# Mutating a nanobody against a four helix bundle protein

The target is a four helix bundle protein from Coriobacteriia.

Target sequence: MSTVLERYRDLSNFEYFTTATRVRKEITALVTSAAMPKSYRFVLAVPMAETARSLVSNLVTANAFYPNTEHNVTQRRHYMTLAVANCEQLLQDLQCLIDLGIIKVSRCVRIADDVETAAKLIKGARKGVKLIGQR

Starting nanobody binder, numbered sequentially rather than by an antibody scheme: QVQLVESGGGLVQVGGSLRLSCVVSGSFKILAPMGWYRQAPGKRREMVADIKVSGSTNYAGSVKGRFTISRDNAKKTSYLQMNNVKPEDTGVYYCRLEFLSEYWGQGTQVTVSS

Co-folded model of the target and the binder:
């Protein structure tokens, strides 16, 4: 239990994680706003909020794999890859909302920039995952 | 499918101006950043400028103050205005669109002569 809290404290210092948590907040606010029609709640709003939650969850899970074994390095990178995929899905969903005329481009601009930033930062962090020596 | 077609390249005198255009056809992705890259003979492809849908721009240091990137979402077009061109600006200029996948045009040649 204390080990999990220590991992969370370390993770909260990383820009890729704080950017991902901001994305989750922005997506949640968008899809629960008056701009989102009730008819799209279960087919778009709920899945988008779940995808944004999964983005954060995958980064938390990646952090649980301390990179002191090859297995843990592989798993850590795997969950970071899933987090990148969540970002890509969110961009697709935002584009879908615009294409359907549900939400204006102006409502999505900052969110899309933050999602793109999160994806780039996560890719950079993933590239930096390396086996830490036994010592 | 997304396709990008560059135009406007050619021969230009040192100190002159040239405007490149890139038209996006197919499934246009309005949220996607648009950009311009260039490749000089014997060198790696390098970023020149990009522009987000918000209008926020980024420029390579070697072109800042001389080149201006813009976009017209209604025409699905990105523009690169090249002013006060130098011999170092010679190369093939590529349009880029990146959303989920990276899309490139075929390139347009720019040659700066004295």
């Amino acid at each position: 239990m204390s080990t999990v809290l220590e991992r969370y404290r370390d993770l909260s210092n990383f820009e890729y994680f704080t950017t991902a948590t901001r994305v989750r907040k922005e997506i949640t606010a968008l899809v629960t706003s008056a701009a989102m029609p009730k008819s799209y709640r279960f087919v778009l709003a709920v899945p988008m909020a779940e995808t944004a939650r999964s983005l954060v969850s995958n980064l938390v899970t990646a952090n649980a794999f301390y990179p002191n074994t090859e297995h843990n390095v592989t798993q850590r990178r795997h969950y970071m890859t899933l987090a990148v995929a969540n970002c890509e899905q969110l961009l697709q969903d935002l584009q879908c909302l615009i294409d359907l005329g549900i939400i204006k481009v102006s409502r999505c601009v900052r969110i899309a920039d933050d999602v793109e930033t999160a994806a780039k930062l996560i890719k950079g962090a993933r590239k930096g995952v390396k086996l830490i020596g036994q010592r | 499918q997304v396709q990008l077609v560059e135009s406007g390249g050619g021969l230009v005198q040192v100190g002159g101006s040239l405007r490149l255009s890139c038209v996006v056809s197919g499934s246009f992705k309005i949220l996607a950043p648009m950009g311009w890259y260039r490749q000089a003979p014997g060198k790696r492809r390098e970023m020149v400028a990009d522009i987000k849908v918000s209008g926020s721009t980024n420029y390579a240091g070697s072109v800042k103050g001389r080149f201006t990137i813009s976009r017209d979402n209604a025409k699905k077009t990105s523009y690169l205005q090249m002013n006060n061109v130098k011999p170092e600006d010679t190369g093939v200029y590529y349009c880029r669109l990146e959303f989920l996948s990276e899309y490139w045009g075929q390139g347009t040649q720019v040659t700066v002569s004295s």

Every structure and every effect on binding described here is a computer prediction, not a measurement.

## The binder's CDR loops on the target helices

Q: Do p.Ile30Met in CDR1 and p.Lys52Tyr in CDR2 together strengthen predicted binding?

A: No, predicted binding gets weaker than in the starting design, which remains the parent (the best design so far). In the parent, Ile30 rests against target Ile98 and Val105, with a backbone hydrogen bond to target Gln95, while Lys52 lies against target Asp113. The mutant cannot be placed reliably. Methionine changes the shape of a hydrophobic contact and tyrosine removes a positive charge beside an acid, so either could be responsible.

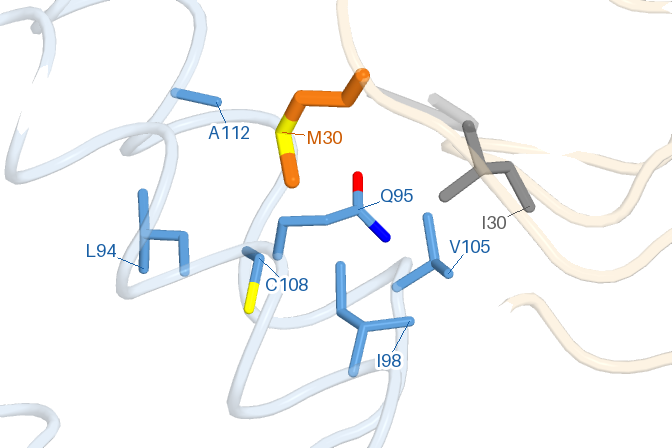
Binder p.Ile30Met near target Gln95, Ile98 and Val105, with the old side chain gray, the new one orange and target residues blue. Dashes in these pictures mark polar contacts in a single prediction; the text follows the consensus of the predictions, so the two can differ.

Q: Does p.Val53Ala in CDR2, with p.Leu100Gln in CDR3, weaken or strengthen predicted binding?

A: It strengthens predicted binding, and this design becomes the parent. Leu100 lay against the polar target residues Glu88 and Gln92, whereas Gln100 can hydrogen bond to Gln92. Ala53 only grazes target Val109 and Asp113, giving up valine's closer contact with Val109. However, binder Leu31 and Ser54 now reach Val109, and Leu31 also meets target Cys108. Better polar pairing or closer seating could explain the gain.

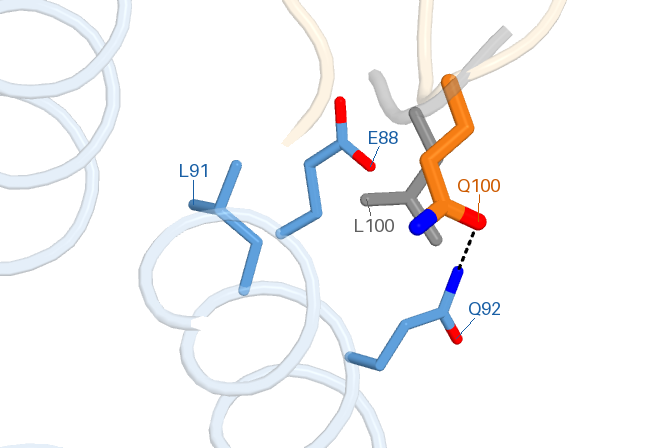
Binder p.Leu100Gln beside target Glu88, Leu91 and Gln92.

Q: With p.Ile30Phe, would the binder be expected to hold the target more firmly?

A: No, far less firmly in the prediction, and the parent stays. Isoleucine fits against target Ile98 and Val105 while its backbone bonds to target Gln95. With phenylalanine, no dependable binding arrangement emerges. As this is the only mutation, hydrophobicity alone is evidently not enough here, and the ring is probably the wrong size or shape.

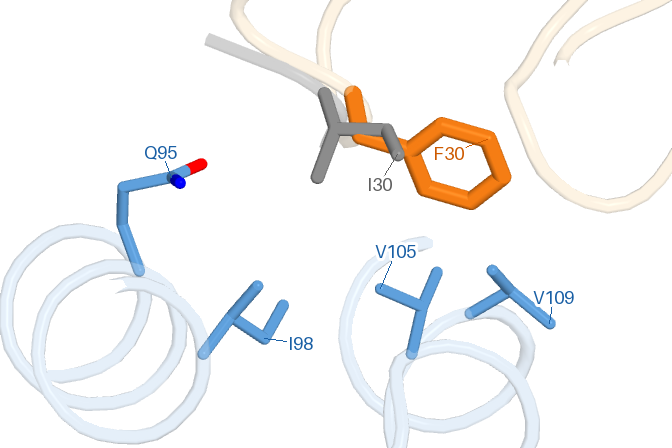
Binder p.Ile30Phe near target Gln95, Ile98, Val105 and Val109.

Q: Does the design with p.Ser54Tyr in CDR2 and p.Phe99Thr in CDR3 lose predicted affinity?

A: Yes, much of the predicted affinity is lost, so neither mutation is kept. The parent's Ser54 touches target Val109 and hydrogen bonds to target Asp113, while its Phe99 lies across target Leu91, Gln92 and Gln95. The mutant's position is uncertain. Tyrosine may crowd a site that suits serine, and threonine offers much less surface than an aromatic ring.

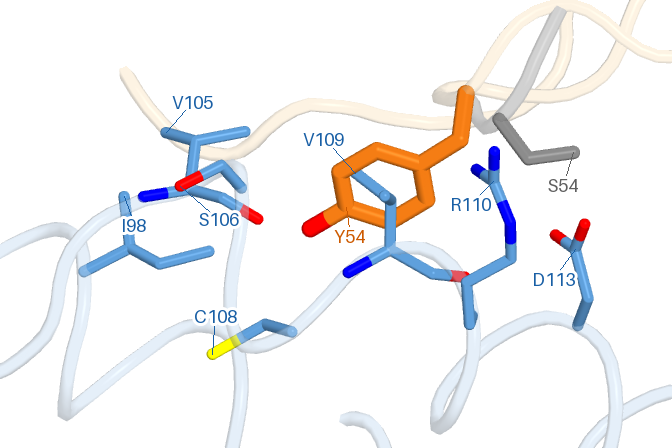
Binder p.Ser54Tyr, laid onto the parent's pose, near target Val105, Val109, Arg110 and Asp113.

Q: A colleague expects the design with p.Ala53Gly and p.Phe99Leu to bind more poorly than the parent. Does the prediction agree?

A: Yes, predicted binding is far poorer, and the parent is retained. Ala53 has little contact to lose, although glycine could loosen CDR2. Leucine keeps position 99 hydrophobic but lacks the flat face that phenylalanine presents to target Leu91, Gln92 and Gln95. No trustworthy complex is modelled, and the two effects cannot be separated.

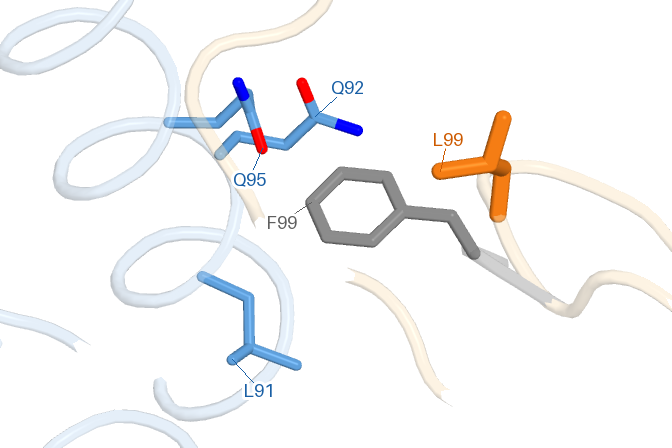
Binder p.Phe99Leu, laid onto the parent's pose, beside target Leu91, Gln92 and Gln95.

## The hydrophobic patch and its polar rim

Q: Suppose I introduce p.Leu31Trp in CDR1 and p.Gln100Ser in CDR3. What happens to predicted binding?

A: Predicted binding decreases sharply, and both mutations are dropped. The parent's Leu31 nestles among target Leu94, Gln95, Ile98, Cys108, Val109 and Ala112, and its backbone hydrogen bonds to Gln95. Tryptophan may be too bulky for this mostly hydrophobic patch, while serine may be too short to keep Gln100's bond to target Gln92. The mutant's placement is too uncertain to check either idea.

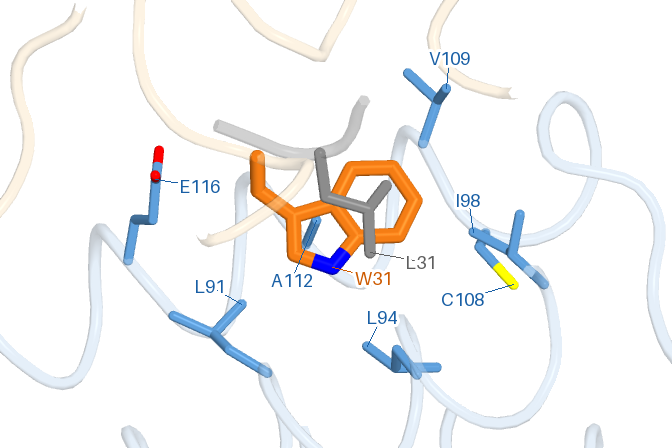
Binder p.Leu31Trp among target Leu91, Leu94, Ile98, Cys108, Val109 and Ala112.

Q: Do p.Leu31Phe and p.Ala53Gly together strengthen predicted binding?

A: No, predicted binding gets much weaker, leaving the parent in place. Phenylalanine puts a rigid ring where leucine fits against target Leu94, Ile98 and Ala112, and glycine removes the methyl group near target Val109 and Asp113. Again there is no reliable complex. A misfit at position 31 is plausible, but Gly53 has now appeared in two losing designs and could contribute.

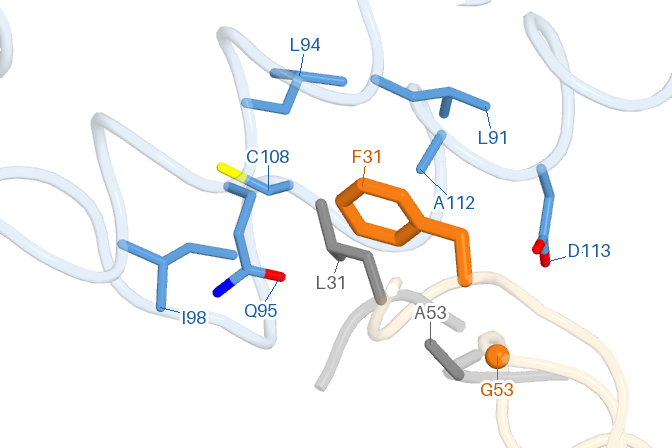
Binder p.Leu31Phe and p.Ala53Gly near target Leu94, Gln95, Ile98, Ala112 and Asp113.

Q: Does p.Gln100Phe weaken or strengthen predicted binding?

A: Neither; predicted binding is about steady, and the parent keeps Gln100. The hydrogen bond to target Gln92 disappears, and the ring leans on target Glu88 instead. One contact may offset the other, which suggests that this position tolerates quite different side chains and that the bond to Gln92 is dispensable.

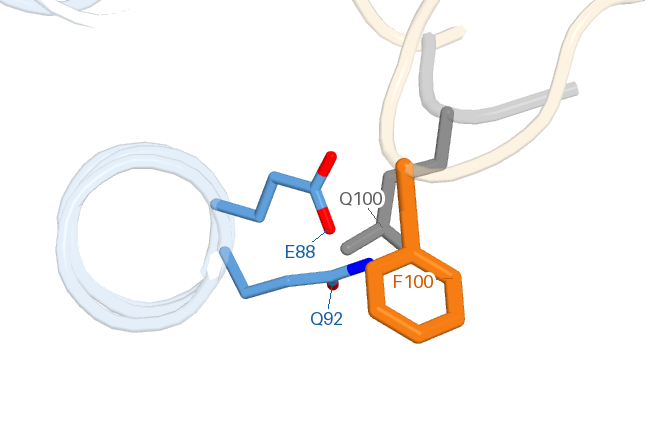
Binder p.Gln100Phe beside target Glu88 and Gln92.

Q: With p.Lys29His and p.Ile30Leu, both in CDR1, would the binder be expected to hold on more firmly?

A: No, it is predicted to hold less firmly, so the parent stands. The parent's Lys29 lies along target Gln95, and its Ile30 meets target Ile98 and Val105. Histidine is shorter than lysine and mostly uncharged, while leucine is the size of isoleucine but branches farther from the backbone. Either could disturb the loop, and the mutant's contacts cannot be read with confidence.

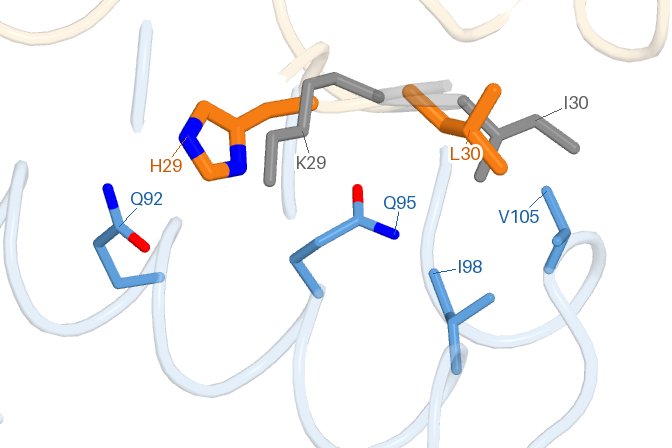
Binder p.Lys29His and p.Ile30Leu near target Gln92, Gln95, Ile98 and Val105.

Q: Does the design with p.Ile30Val and p.Ala53Ser lose predicted affinity?

A: No, predicted affinity is roughly preserved, though the parent is not replaced. Val30 keeps the backbone bond to target Gln95 and the contact with target Ile98, but no longer reaches target Val105. Ser53, like alanine, only brushes target Val109 and Asp113, and binder Lys29 gains a salt bridge to target Asp99. Valine shares isoleucine's branching at the beta carbon, which methionine, phenylalanine and leucine lack, so that shape may be what position 30 needs.

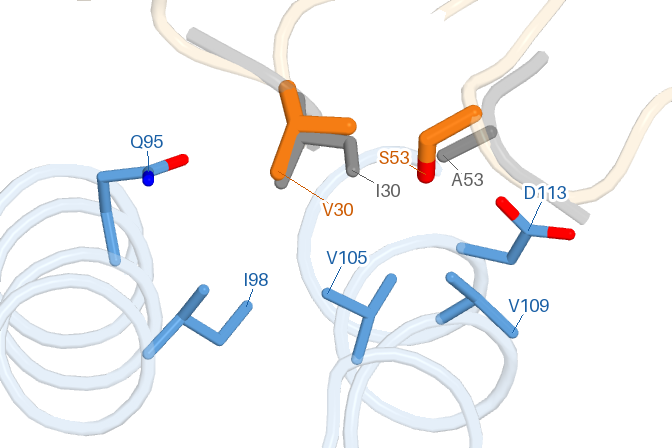
Binder p.Ile30Val and p.Ala53Ser near target Gln95, Ile98, Val105, Val109 and Asp113.

Q: My colleague thinks the design with p.Leu31Glu and p.Phe99Trp would bind more poorly than the parent. Is that the prediction?

A: Yes, it is predicted to bind far more poorly and is set aside. Glutamate brings a charge to leucine's site among target Leu94, Ile98 and Val109, where shedding water would probably be costly. Tryptophan enlarges the ring that lay over target Leu91, Gln92 and Gln95. With no credible arrangement for the mutant, neither can be singled out.

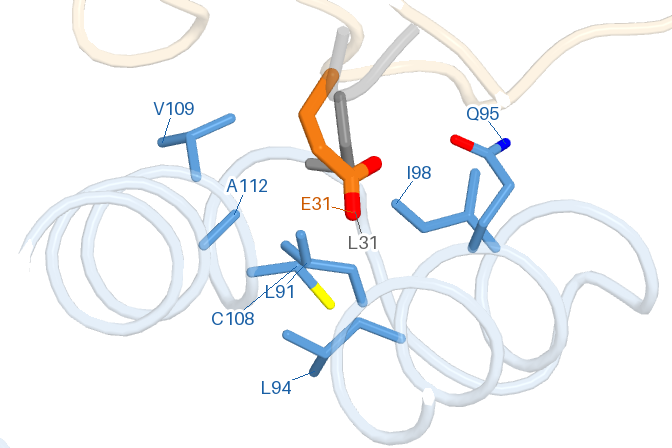
Binder p.Leu31Glu, laid onto the parent's pose, among target Leu94, Gln95, Ile98, Val109 and Ala112.

## The region around target Asp113 and Glu116

Q: Suppose I introduce p.Pro33Ile in CDR1. What happens to predicted binding?

A: Predicted binding increases, making this design the new parent. Pro33 touched target Glu116, yet Ile33 has no consistent contact with the target, so its own contacts do not explain the gain. Elsewhere, binder Lys29 forms a salt bridge with target Asp99, Lys52 forms one with target Glu116, and Gln100 bonds to the backbone of target Glu88. Binder Leu31, Lys52 and Ser54 lose close packing against target Cys108, Asp113 and Val109, respectively. Removing proline's backbone constraint may let the loops settle differently.

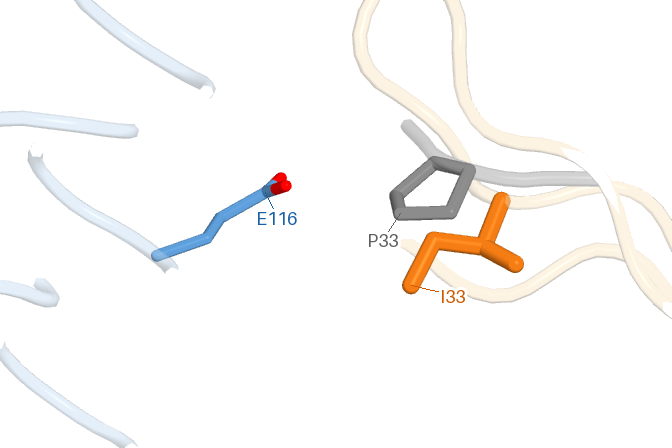
Binder p.Pro33Ile near target Glu116.

Q: Do p.Lys52Arg and p.Gln100Asn together strengthen predicted binding?

A: Yes, predicted binding strengthens greatly, and both are carried forward. Lys52 formed salt bridges with target Asp113 and Glu116. Arg52 instead lies against Asp113 and hydrogen bonds to its backbone and to target Thr117, though it comes near the like charge of target Lys120. The shorter Asn100 gives up glutamine's bonds to the side chains of target Glu88 and Gln92, but keeps the Glu88 backbone bond and rests against that residue.

Binder Ile30, Leu31 and Ile33 also gain contact with target Ile98, Leu91 and Glu116, respectively, while Ala53 loses contact with target Val109. Closer seating of CDR1 may outweigh the lost salt bridges, but neither mutation can be credited alone.

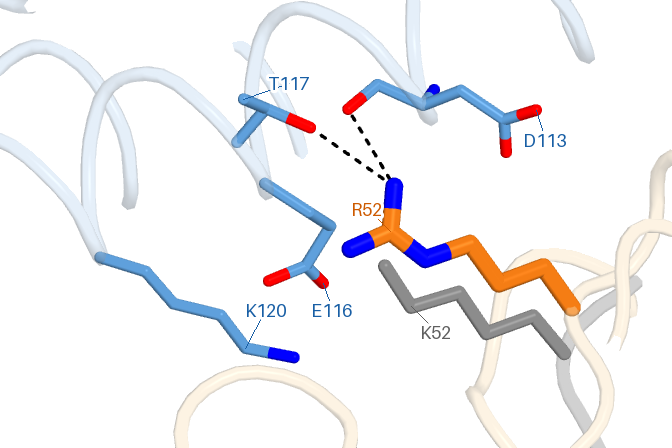
Binder p.Lys52Arg near target Asp113, Glu116, Thr117 and Lys120.

## The site around binder position 31

Q: Does p.Leu31Trp on its own weaken or strengthen predicted binding?

A: It weakens predicted binding greatly, so Leu31 stays. Tryptophan touches the same target residues as leucine and adds Val105 and Cys108, but the backbone bond to target Gln95 is gone. Binder Lys29 also loses its salt bridge to target Asp99, and Ile30 its contact with target Ile98, although Arg52 gains a bridge to target Glu116. The large ring probably displaces CDR1, showing how a side chain can touch more of the target yet fit less well.

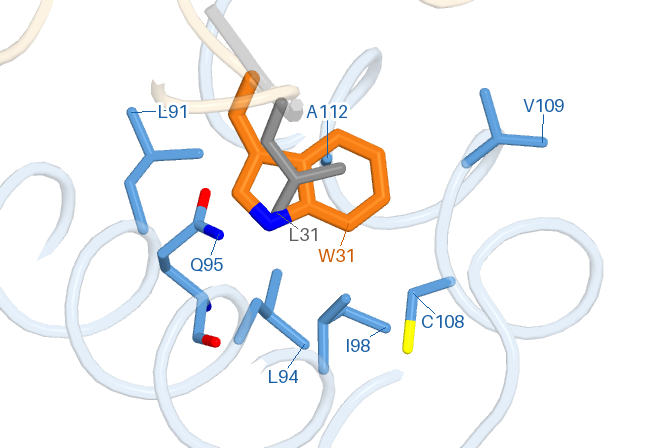
Binder p.Leu31Trp among target Leu91, Leu94, Gln95, Ile98, Cys108, Val109 and Ala112.

Q: With p.Leu31Gly, would the binder be expected to hold on more firmly?

A: No, less firmly in the prediction, and the parent is kept. Glycine loses leucine's hydrophobic contacts and the backbone bond to target Gln95, and merely skims target Leu91, Ala112 and Glu116. The binder shifts, with Lys29 leaving target Gln95 and Asp99 for Glu88, Leu91 and Gln92, and Ile30 leaving target Val105. Leucine appears to anchor the loop.

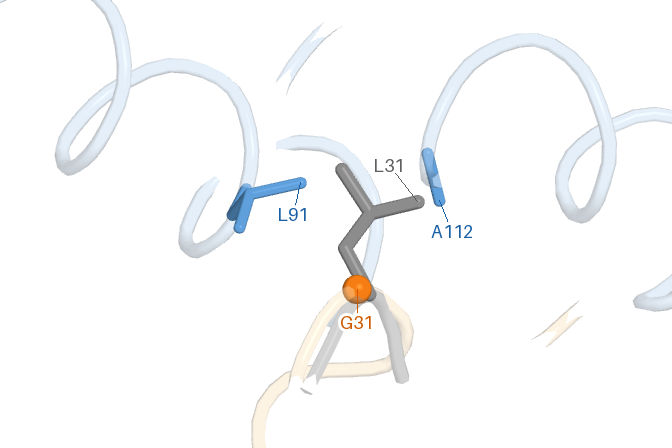
Binder p.Leu31Gly near target Leu91 and Ala112, with the old binder laid onto the new pose.

Q: Does the design with p.Leu31Tyr and p.Ser54Leu lose predicted affinity?

A: Yes, predicted affinity falls steeply, and neither mutation is adopted. Tyrosine brings another large ring to leucine's hydrophobic site, while leucine at position 54 cannot make serine's hydrogen bond to target Asp113. The mutant has no well-defined placement. Crowding at position 31 would match the tryptophan result, but the lost bond may matter too.

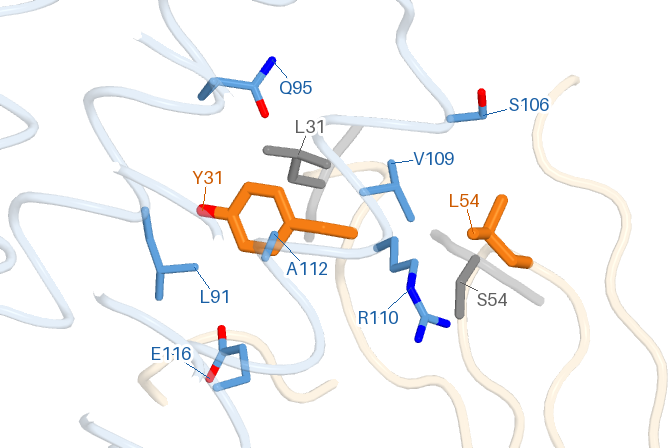
Binder p.Leu31Tyr and p.Ser54Leu near target Leu91, Gln95, Val109, Arg110 and Ala112.

## Charges facing CDR2 and CDR3

Q: A colleague expects the design with p.Arg52His in CDR2 and p.Glu98Lys in CDR3 to bind more poorly than the parent. Does the prediction agree?

A: No, it is predicted to bind more strongly and becomes the parent. Binder Glu98 sat near the like charge of target Glu116, and Lys98 turns that pairing into a salt bridge. His52 gives up arginine's bonds to target Thr117 and the Asp113 backbone, but still touches Asp113, bonds to its side chain and avoids the positive target Lys120. Both mutations plausibly relieve repulsion, and their shares are unknown.

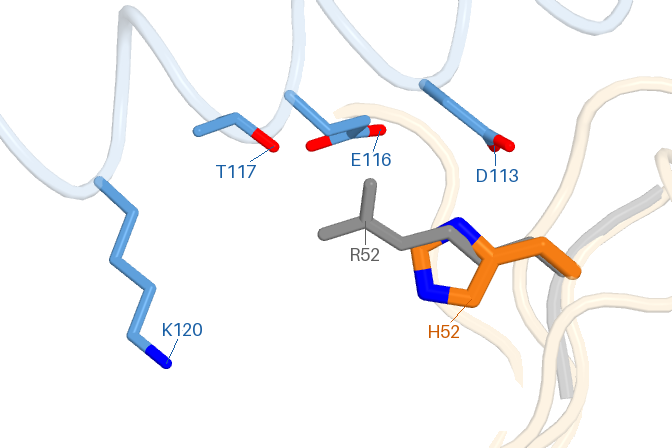
Binder p.Arg52His near target Asp113, Glu116, Thr117 and Lys120.

## What this target wants from a binder

The best design carries p.Pro33Ile, p.Lys52His, p.Val53Ala, p.Glu98Lys and p.Leu100Asn. It is predicted to bind far more strongly than the starting design, with a confidently modelled interface.

Final sequence: QVQLVESGGGLVQVGGSLRLSCVVSGSFKILAIMGWYRQAPGKRREMVADIHASGSTNYAGSVKGRFTISRDNAKKTSYLQMNNVKPEDTGVYYCRLKFNSEYWGQGTQVTVSS

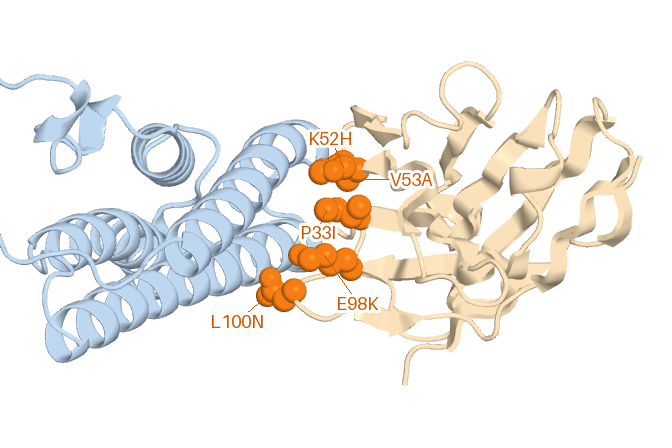
The whole final complex, with the target pale blue, the binder pale orange and side chains that differ from the start as orange spheres.

The predictions favor a snug aliphatic anchor in CDR1. Binder Leu31 covers target Leu91, Leu94, Ile98, Cys108, Val109 and Ala112, and a beta-branched residue at position 30 meets target Ile98, with isoleucine also reaching Val105. Both backbones hydrogen bond to target Gln95. Binder Phe99 covers target Leu91, Gln92 and Gln95. Every design replacing it fares much worse, though each also carries a second mutation.

Around this core, the predictions favor partners for the target's acids: binder Lys29 for Asp99, Lys98 for Glu116, His52 and the small Ser54 for Asp113, and Asn100 for the Glu88 backbone. Position 100 appears fairly tolerant, alanine or serine suits position 53, and isoleucine is preferred to proline at position 33.

The predictions argue most clearly against phenylalanine at binder position 30 and tryptophan or glycine at 31. Paired mutations also suggest avoiding other rings or a charge at 31, glycine at 53, bulk at 54, and like charges facing target Glu116 or Lys120.